The target is profilin from Macrostomum lignano: MSWDSILHSMLQSDCINRAALAGRDGLIWSATPDFQPTQQEILNLVNYCEGESASPASFTLAGRRYLTLRRLEGCIDGKFSQDVASVALTLNCVVVGAYVAPAETPLTAPPAQHKQSNSLQQCQQQPNRSEKVHQTVMNVRLYLRENGF

The starting binder is an antibody Fv: VH: DVQLQESGPSLVKPSQTLSLTCSVTGDSITSHMWSWIRKFPGNRLEYMGFVFNERNTGYNPSLKSRISITRDTSKNQYYLDLNSVTTEDTATYYCANSDGDYWGQGTLVTVSA VL: DIVLTQSPATLSVTPGNSVSLSCRASQSIKDFLHWYQQKSHESPRLLIKYASTLMSGIPSRFSGSGSGTDFTLSINSVETEDFGMYFCQQVLPFPPTFGGGTKLEIK

The site joins profilin's N-terminal segment, Met1 to Gln12, with Trp29 and residues near the C-terminus. The heavy chain covers a hydrophobic patch of Met1, Trp3, Trp29 and Phe149, while the light chain meets a polar helical face bearing Asp4, Ser5, His8, Ser9 and Gln12. Numbering is sequential within each chain, and residues without a chain label belong to profilin. All structures and binding changes described here come from computation, with no experimental confirmation. Each variant is compared with the parent, the best design at that point.

The first variant combines heavy-chain p.Thr30Ser and p.Met33Leu in CDR-H1. The threonine has no persistent target contact, whereas the methionine rests against Met1, Ser2, Trp3 and Phe149. Predicted affinity increases, and both mutations enter the parent. Leucine keeps the same partners, and the backbone of heavy-chain Ser31 gains a hydrogen bond to Trp3. A less flexible hydrophobic side chain may suit this patch, although the two mutations are not separated.

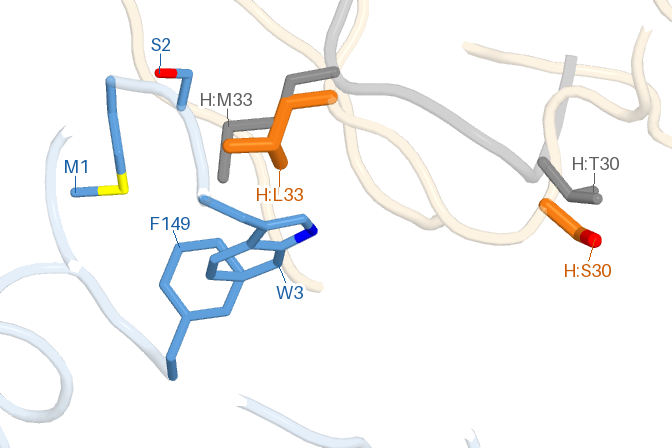
Heavy-chain p.Met33Leu and p.Thr30Ser, with old side chains in gray, new ones in orange, and target Met1, Ser2, Trp3 and Phe149 in blue. Throughout, dashed lines are the polar contacts of just the one model drawn; only those that persist from model to model count as bonds in the text.

Heavy-chain p.Ser31Phe and p.Leu33Phe replace the serine bonded to Trp3 and the leucine on the hydrophobic patch. The pair is predicted to weaken binding. Heavy-chain Phe31 adds contact with Trp29 and heavy-chain Phe33 retains the leucine's partners, but heavy-chain Phe50 loses Phe149. The added bulk may disturb neighbouring packing.

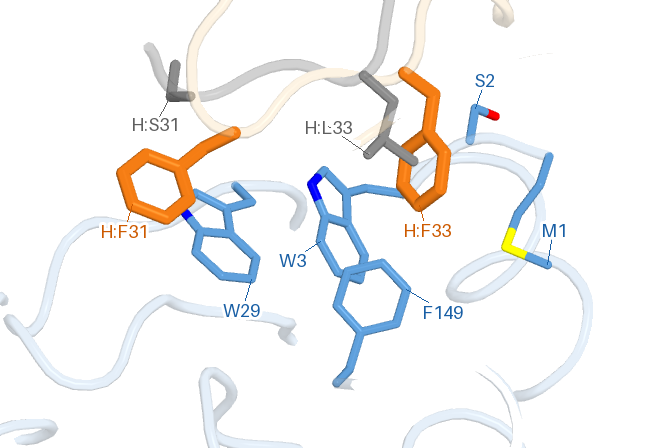
Heavy-chain p.Leu33Phe and p.Ser31Phe beside target Met1, Trp3, Trp29 and Phe149.

Heavy-chain p.Leu33Val shortens the same leucine, while heavy-chain p.Phe52Trp enlarges a CDR-H2 ring lying against Trp3, Trp29 and Phe149. Predicted affinity decreases sharply. Valine reaches only Trp3, the new tryptophan misses Phe149, and heavy-chain Ser31 loses its backbone bond. Poorer coverage of the patch is the likely cause.

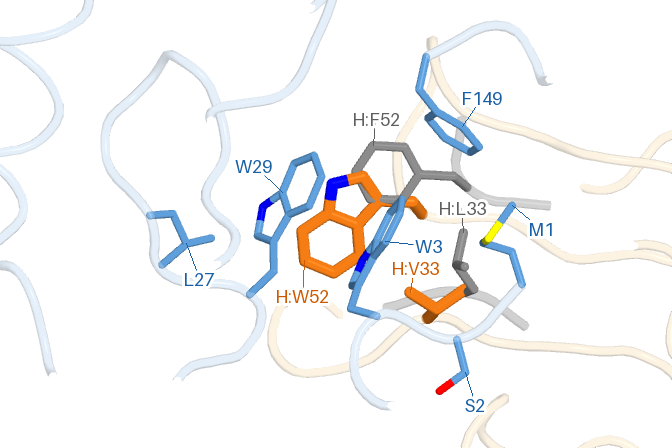
Heavy-chain p.Phe52Trp and p.Leu33Val with target Met1, Trp3, Trp29 and Phe149.

Heavy-chain p.Ser98Ala alters a CDR-H3 serine that touches Ser2 and hydrogen-bonds to the Met1 backbone. It comes with light-chain p.Thr53Glu, at a CDR-L2 position without lasting target contact. Predicted affinity is essentially unchanged, and the parent is retained. Alanine still touches Ser2 and the glutamate finds no partner, suggesting that the lost hydrogen bond contributes little.

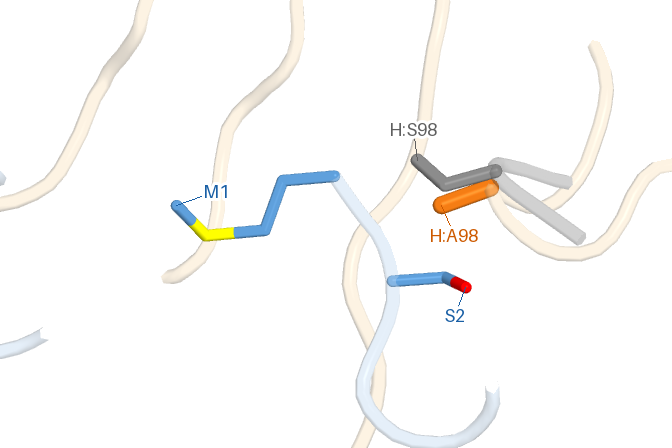
Heavy-chain p.Ser98Ala next to target Met1 and Ser2.

Heavy-chain p.Leu33Asn and p.Phe52Leu change two residues that share Trp3 and Phe149 as partners. This variant is predicted to destabilize the complex greatly. The antibody docks differently, with the asparagine hydrogen-bonding to Leu11 and Asp14 and the new leucine against Asn17. A polar group and a lost ring plausibly make the original hydrophobic patch a poor match.

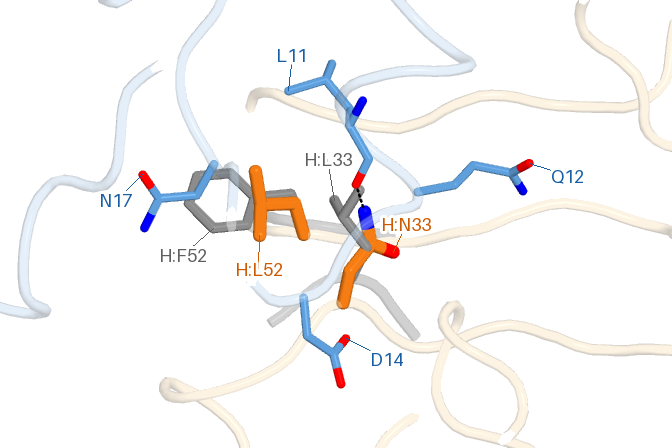
Heavy-chain p.Leu33Asn and p.Phe52Leu near target Leu11, Asp14 and Asn17, with the parent overlaid on the variant's pose.

Heavy-chain p.Ser31Glu and p.Phe52Met revisit the serine bonded to Trp3 and the ring spanning Trp3, Trp29 and Phe149. Predicted binding stays about level, so neither is adopted. Glutamate only grazes the two tryptophans, while methionine packs against both but misses Phe149. A new backbone hydrogen bond from light-chain Phe94 to Tyr143 may offset the losses.

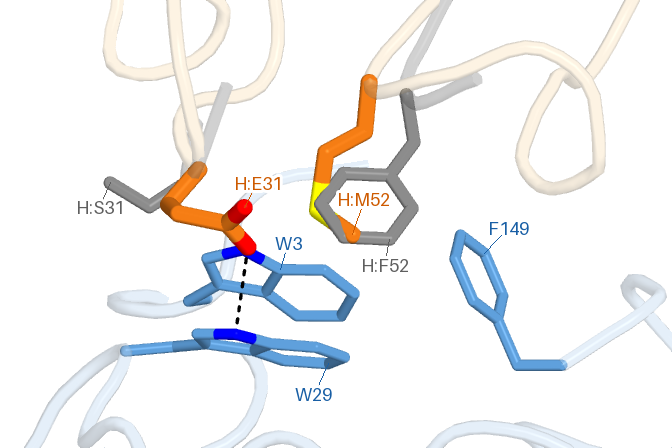
Heavy-chain p.Phe52Met and p.Ser31Glu with target Trp3, Trp29 and Phe149.

Heavy-chain p.Leu33Trp, on the hydrophobic patch, is paired with heavy-chain p.Asn56Asp. The CDR-H2 asparagine hydrogen-bonds to Asn92 and the Gly148 backbone and leans on Phe149. A large decrease in predicted affinity follows, and the antibody cannot be placed reliably. Tryptophan may be too bulky, and aspartate removes a hydrogen-bond donor while bringing negative charge near the target's C-terminus.

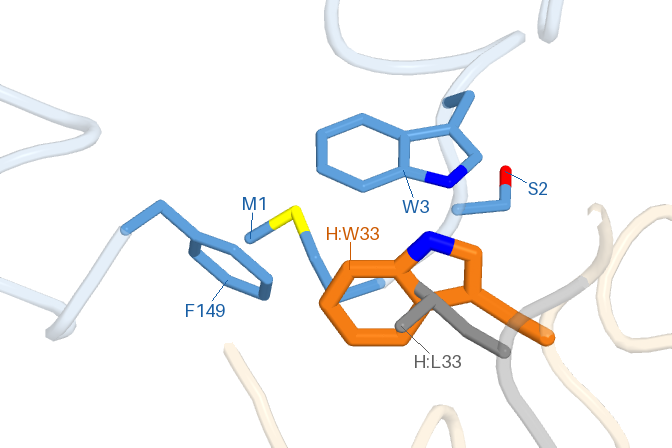
Heavy-chain p.Leu33Trp with target Met1, Ser2, Trp3 and Phe149.

Heavy-chain p.Asn53Leu changes a residue that merely brushes Asn92, and light-chain p.Phe32Glu replaces a CDR-L1 ring lying across His8, Ser9 and Gln12. Together they are predicted to weaken binding severely. The modelled arrangement is too uncertain to assign contacts, but losing the ring's broad surface against the helix is a reasonable explanation.

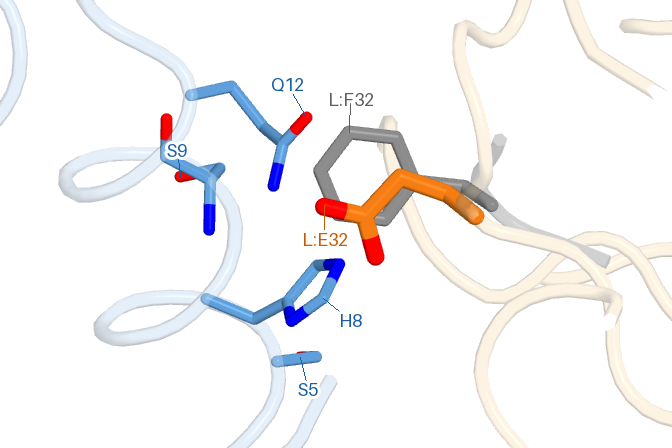
Light-chain p.Phe32Glu with target Ser5, His8, Ser9 and Gln12.

Heavy-chain p.Arg55Leu accompanies light-chain p.Asp31Asn. The arginine has no stable target partner, while the CDR-L1 aspartate hydrogen-bonds to His8 and Gln12. Predicted affinity decreases markedly. The leucine stays unengaged, asparagine keeps only the Gln12 bond, and heavy-chain Ser31 loses its bond to Trp3. His8 may prefer a carboxylate, though an indirect effect of removing the arginine remains possible.

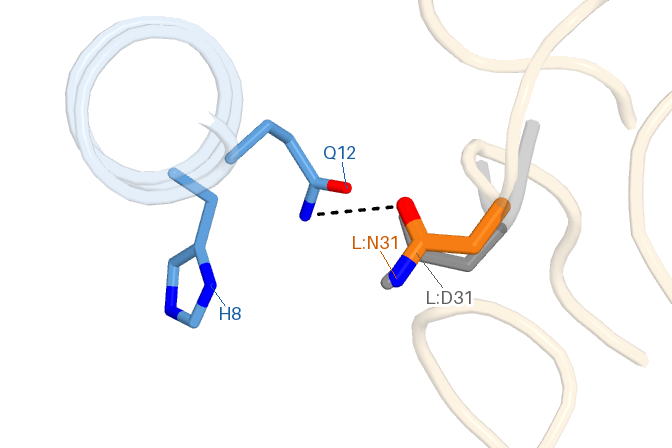
Light-chain p.Asp31Asn beside target His8 and Gln12.

Light-chain p.Asp31Ser and p.Lys49Arg alter that same aspartate and a framework lysine salt-bridged to Asp4. The combination is predicted to destabilize the complex. Arginine preserves the bridge, but serine loses His8 and scarcely reaches Gln12, which again suggests that the aspartate's hydrogen bonds matter.

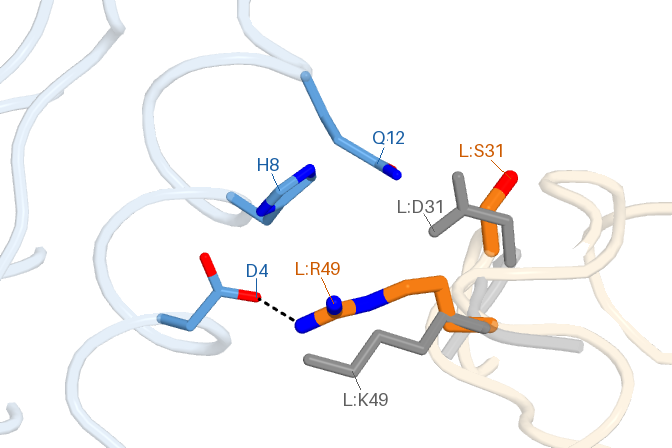
Light-chain p.Asp31Ser and p.Lys49Arg with target Asp4, His8 and Gln12.

Heavy-chain p.Ser31Trp and p.Phe52Leu exchange the serine and the ring that both engage Trp3. Predicted binding is much weaker. The new tryptophan lacks the backbone bond and only skims Leu27 and Trp29, while leucine keeps the ring's partners. These contacts do not readily explain so large a loss.

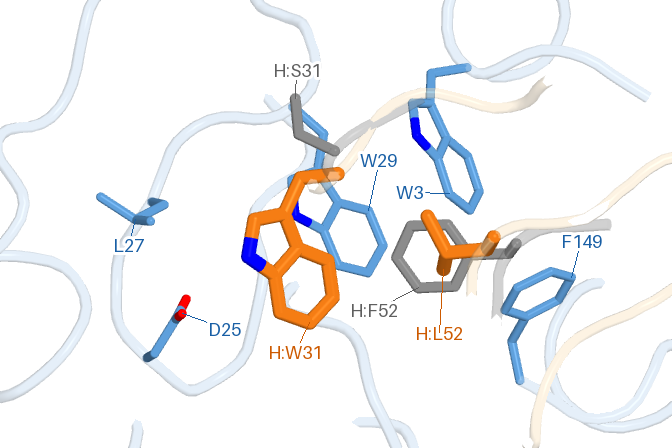
Heavy-chain p.Phe52Leu and p.Ser31Trp among target Trp3, Leu27, Trp29 and Phe149.

Heavy-chain p.Phe50Tyr adds a hydroxyl to a ring contacting Met1 and Phe149. Alongside it, light-chain p.Tyr50Ser removes a CDR-L2 ring that hydrogen-bonds to Asp4 and the Ser5 backbone and rests on His8. The complex is predicted to be strongly destabilized, and no dependable binding geometry emerges. Serine is probably too short to replace the tyrosine, and burying the added hydroxyl could also be costly.

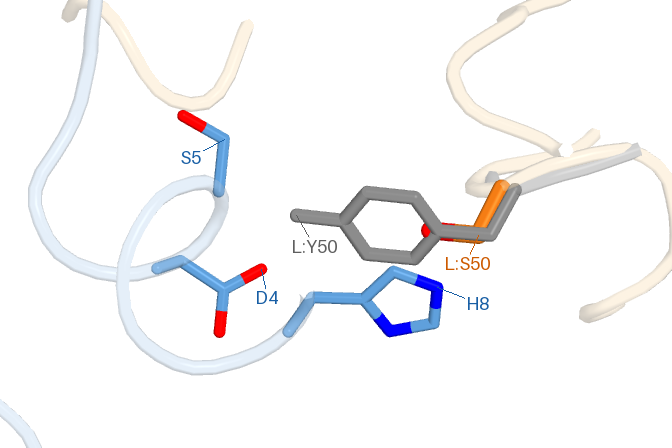
Light-chain p.Tyr50Ser near target Asp4, Ser5 and His8, with the variant overlaid on the parent's pose.

Heavy-chain p.Ser31Lys and light-chain p.Leu92Ser change the serine bonded to Trp3 and a CDR-L3 leucine touching Tyr143. Predicted affinity hardly moves, and the parent stands. Lysine keeps the backbone bond and reaches Leu27, whereas the new serine leaves Tyr143. Either both changes are minor or they cancel.

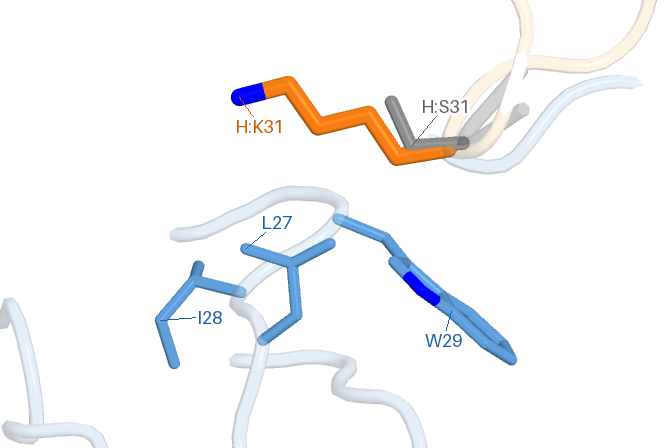
Heavy-chain p.Ser31Lys with target Leu27, Ile28 and Trp29.

Heavy-chain p.Asn53His and p.Ser98Asp replace the asparagine near Asn92 and the serine contacting Met1 and Ser2. They are predicted to strengthen binding, and both are carried forward. Histidine makes no lasting contact, while aspartate touches Ser2 and hydrogen-bonds to the Trp3 backbone. Light-chain Phe94 gains a backbone bond to Tyr143 as heavy-chain Ser31 loses its bond to Trp3. A carboxylate may suit the start of this helix, where backbone amides typically lack partners.

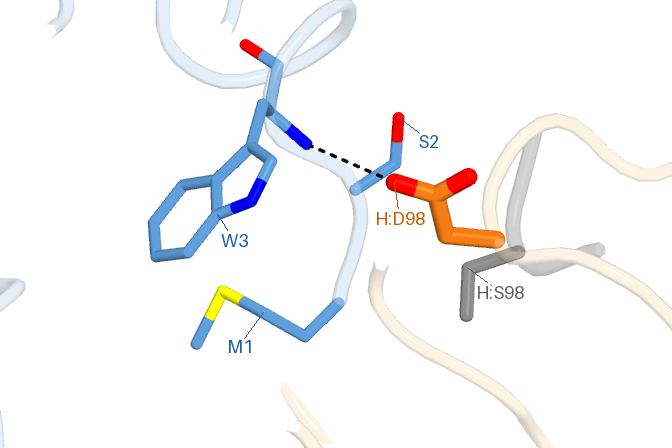
Heavy-chain p.Ser98Asp beside target Met1, Ser2 and Trp3.

Heavy-chain p.Asp98Ala removes that carboxylate from the Trp3 backbone, together with light-chain p.Thr53Glu at the unengaged CDR-L2 position. Predicted affinity decreases. Alanine retains only Ser2, and the glutamate again has no partner. Heavy-chain Ser31 regains Trp3 and heavy-chain Leu33 picks up Phe149, but heavy-chain Phe50 loses Met1 and light-chain Phe94 loses its Tyr143 bond. The same two residues were neutral when alanine replaced serine, so the aspartate probably accounts for the preceding gain.

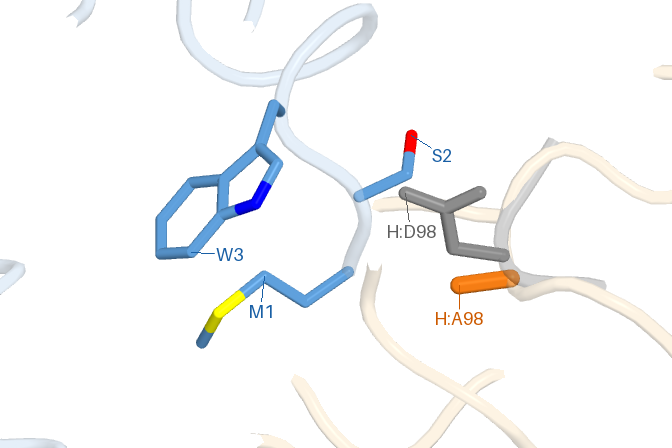
Heavy-chain p.Asp98Ala beside target Met1, Ser2 and Trp3.

The best design overall carries heavy-chain p.Thr30Ser, p.Met33Leu, p.Asn53His and p.Ser98Asp: VH: DVQLQESGPSLVKPSQTLSLTCSVTGDSISSHLWSWIRKFPGNRLEYMGFVFHERNTGYNPSLKSRISITRDTSKNQYYLDLNSVTTEDTATYYCANDDGDYWGQGTLVTVSA VL: DIVLTQSPATLSVTPGNSVSLSCRASQSIKDFLHWYQQKSHESPRLLIKYASTLMSGIPSRFSGSGSGTDFTLSINSVETEDFGMYFCQQVLPFPPTFGGGTKLEIK

Its predicted affinity is far higher than that of the starting antibody, and its interface is modelled with confidence.

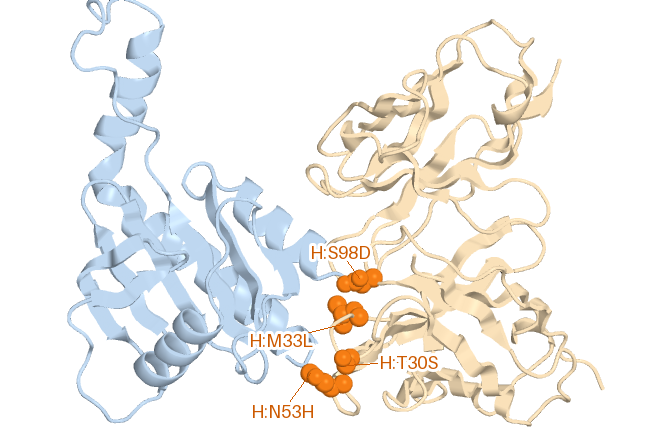
The whole final complex, with profilin in pale blue, the antibody in pale orange and side chains that differ from the start as orange spheres.

On the patch formed by Met1, Trp3, Trp29 and Phe149, the predictions favor closely fitted hydrophobic side chains: heavy-chain Leu33, heavy-chain Phe50 and heavy-chain Phe52. Around it they favor a carboxylate at heavy-chain position 98 for the Trp3 backbone and a neutral amide at heavy-chain position 56 for Asn92 and Gly148. Along the helix, they support keeping light-chain Asp31, aromatic rings at light-chain positions 32 and 50, and a positive charge at light-chain position 49 facing Asp4.

Heavy-chain position 31 appears to tolerate flexible charged residues, and heavy-chain position 52 a methionine. The predictions disfavor smaller, polar or aromatic replacements for heavy-chain Leu33, aromatics at heavy-chain position 31, leucine or tryptophan at heavy-chain position 52, and loss of the light-chain contacts with His8. Because every variant carries paired mutations, these single-position preferences remain inferences.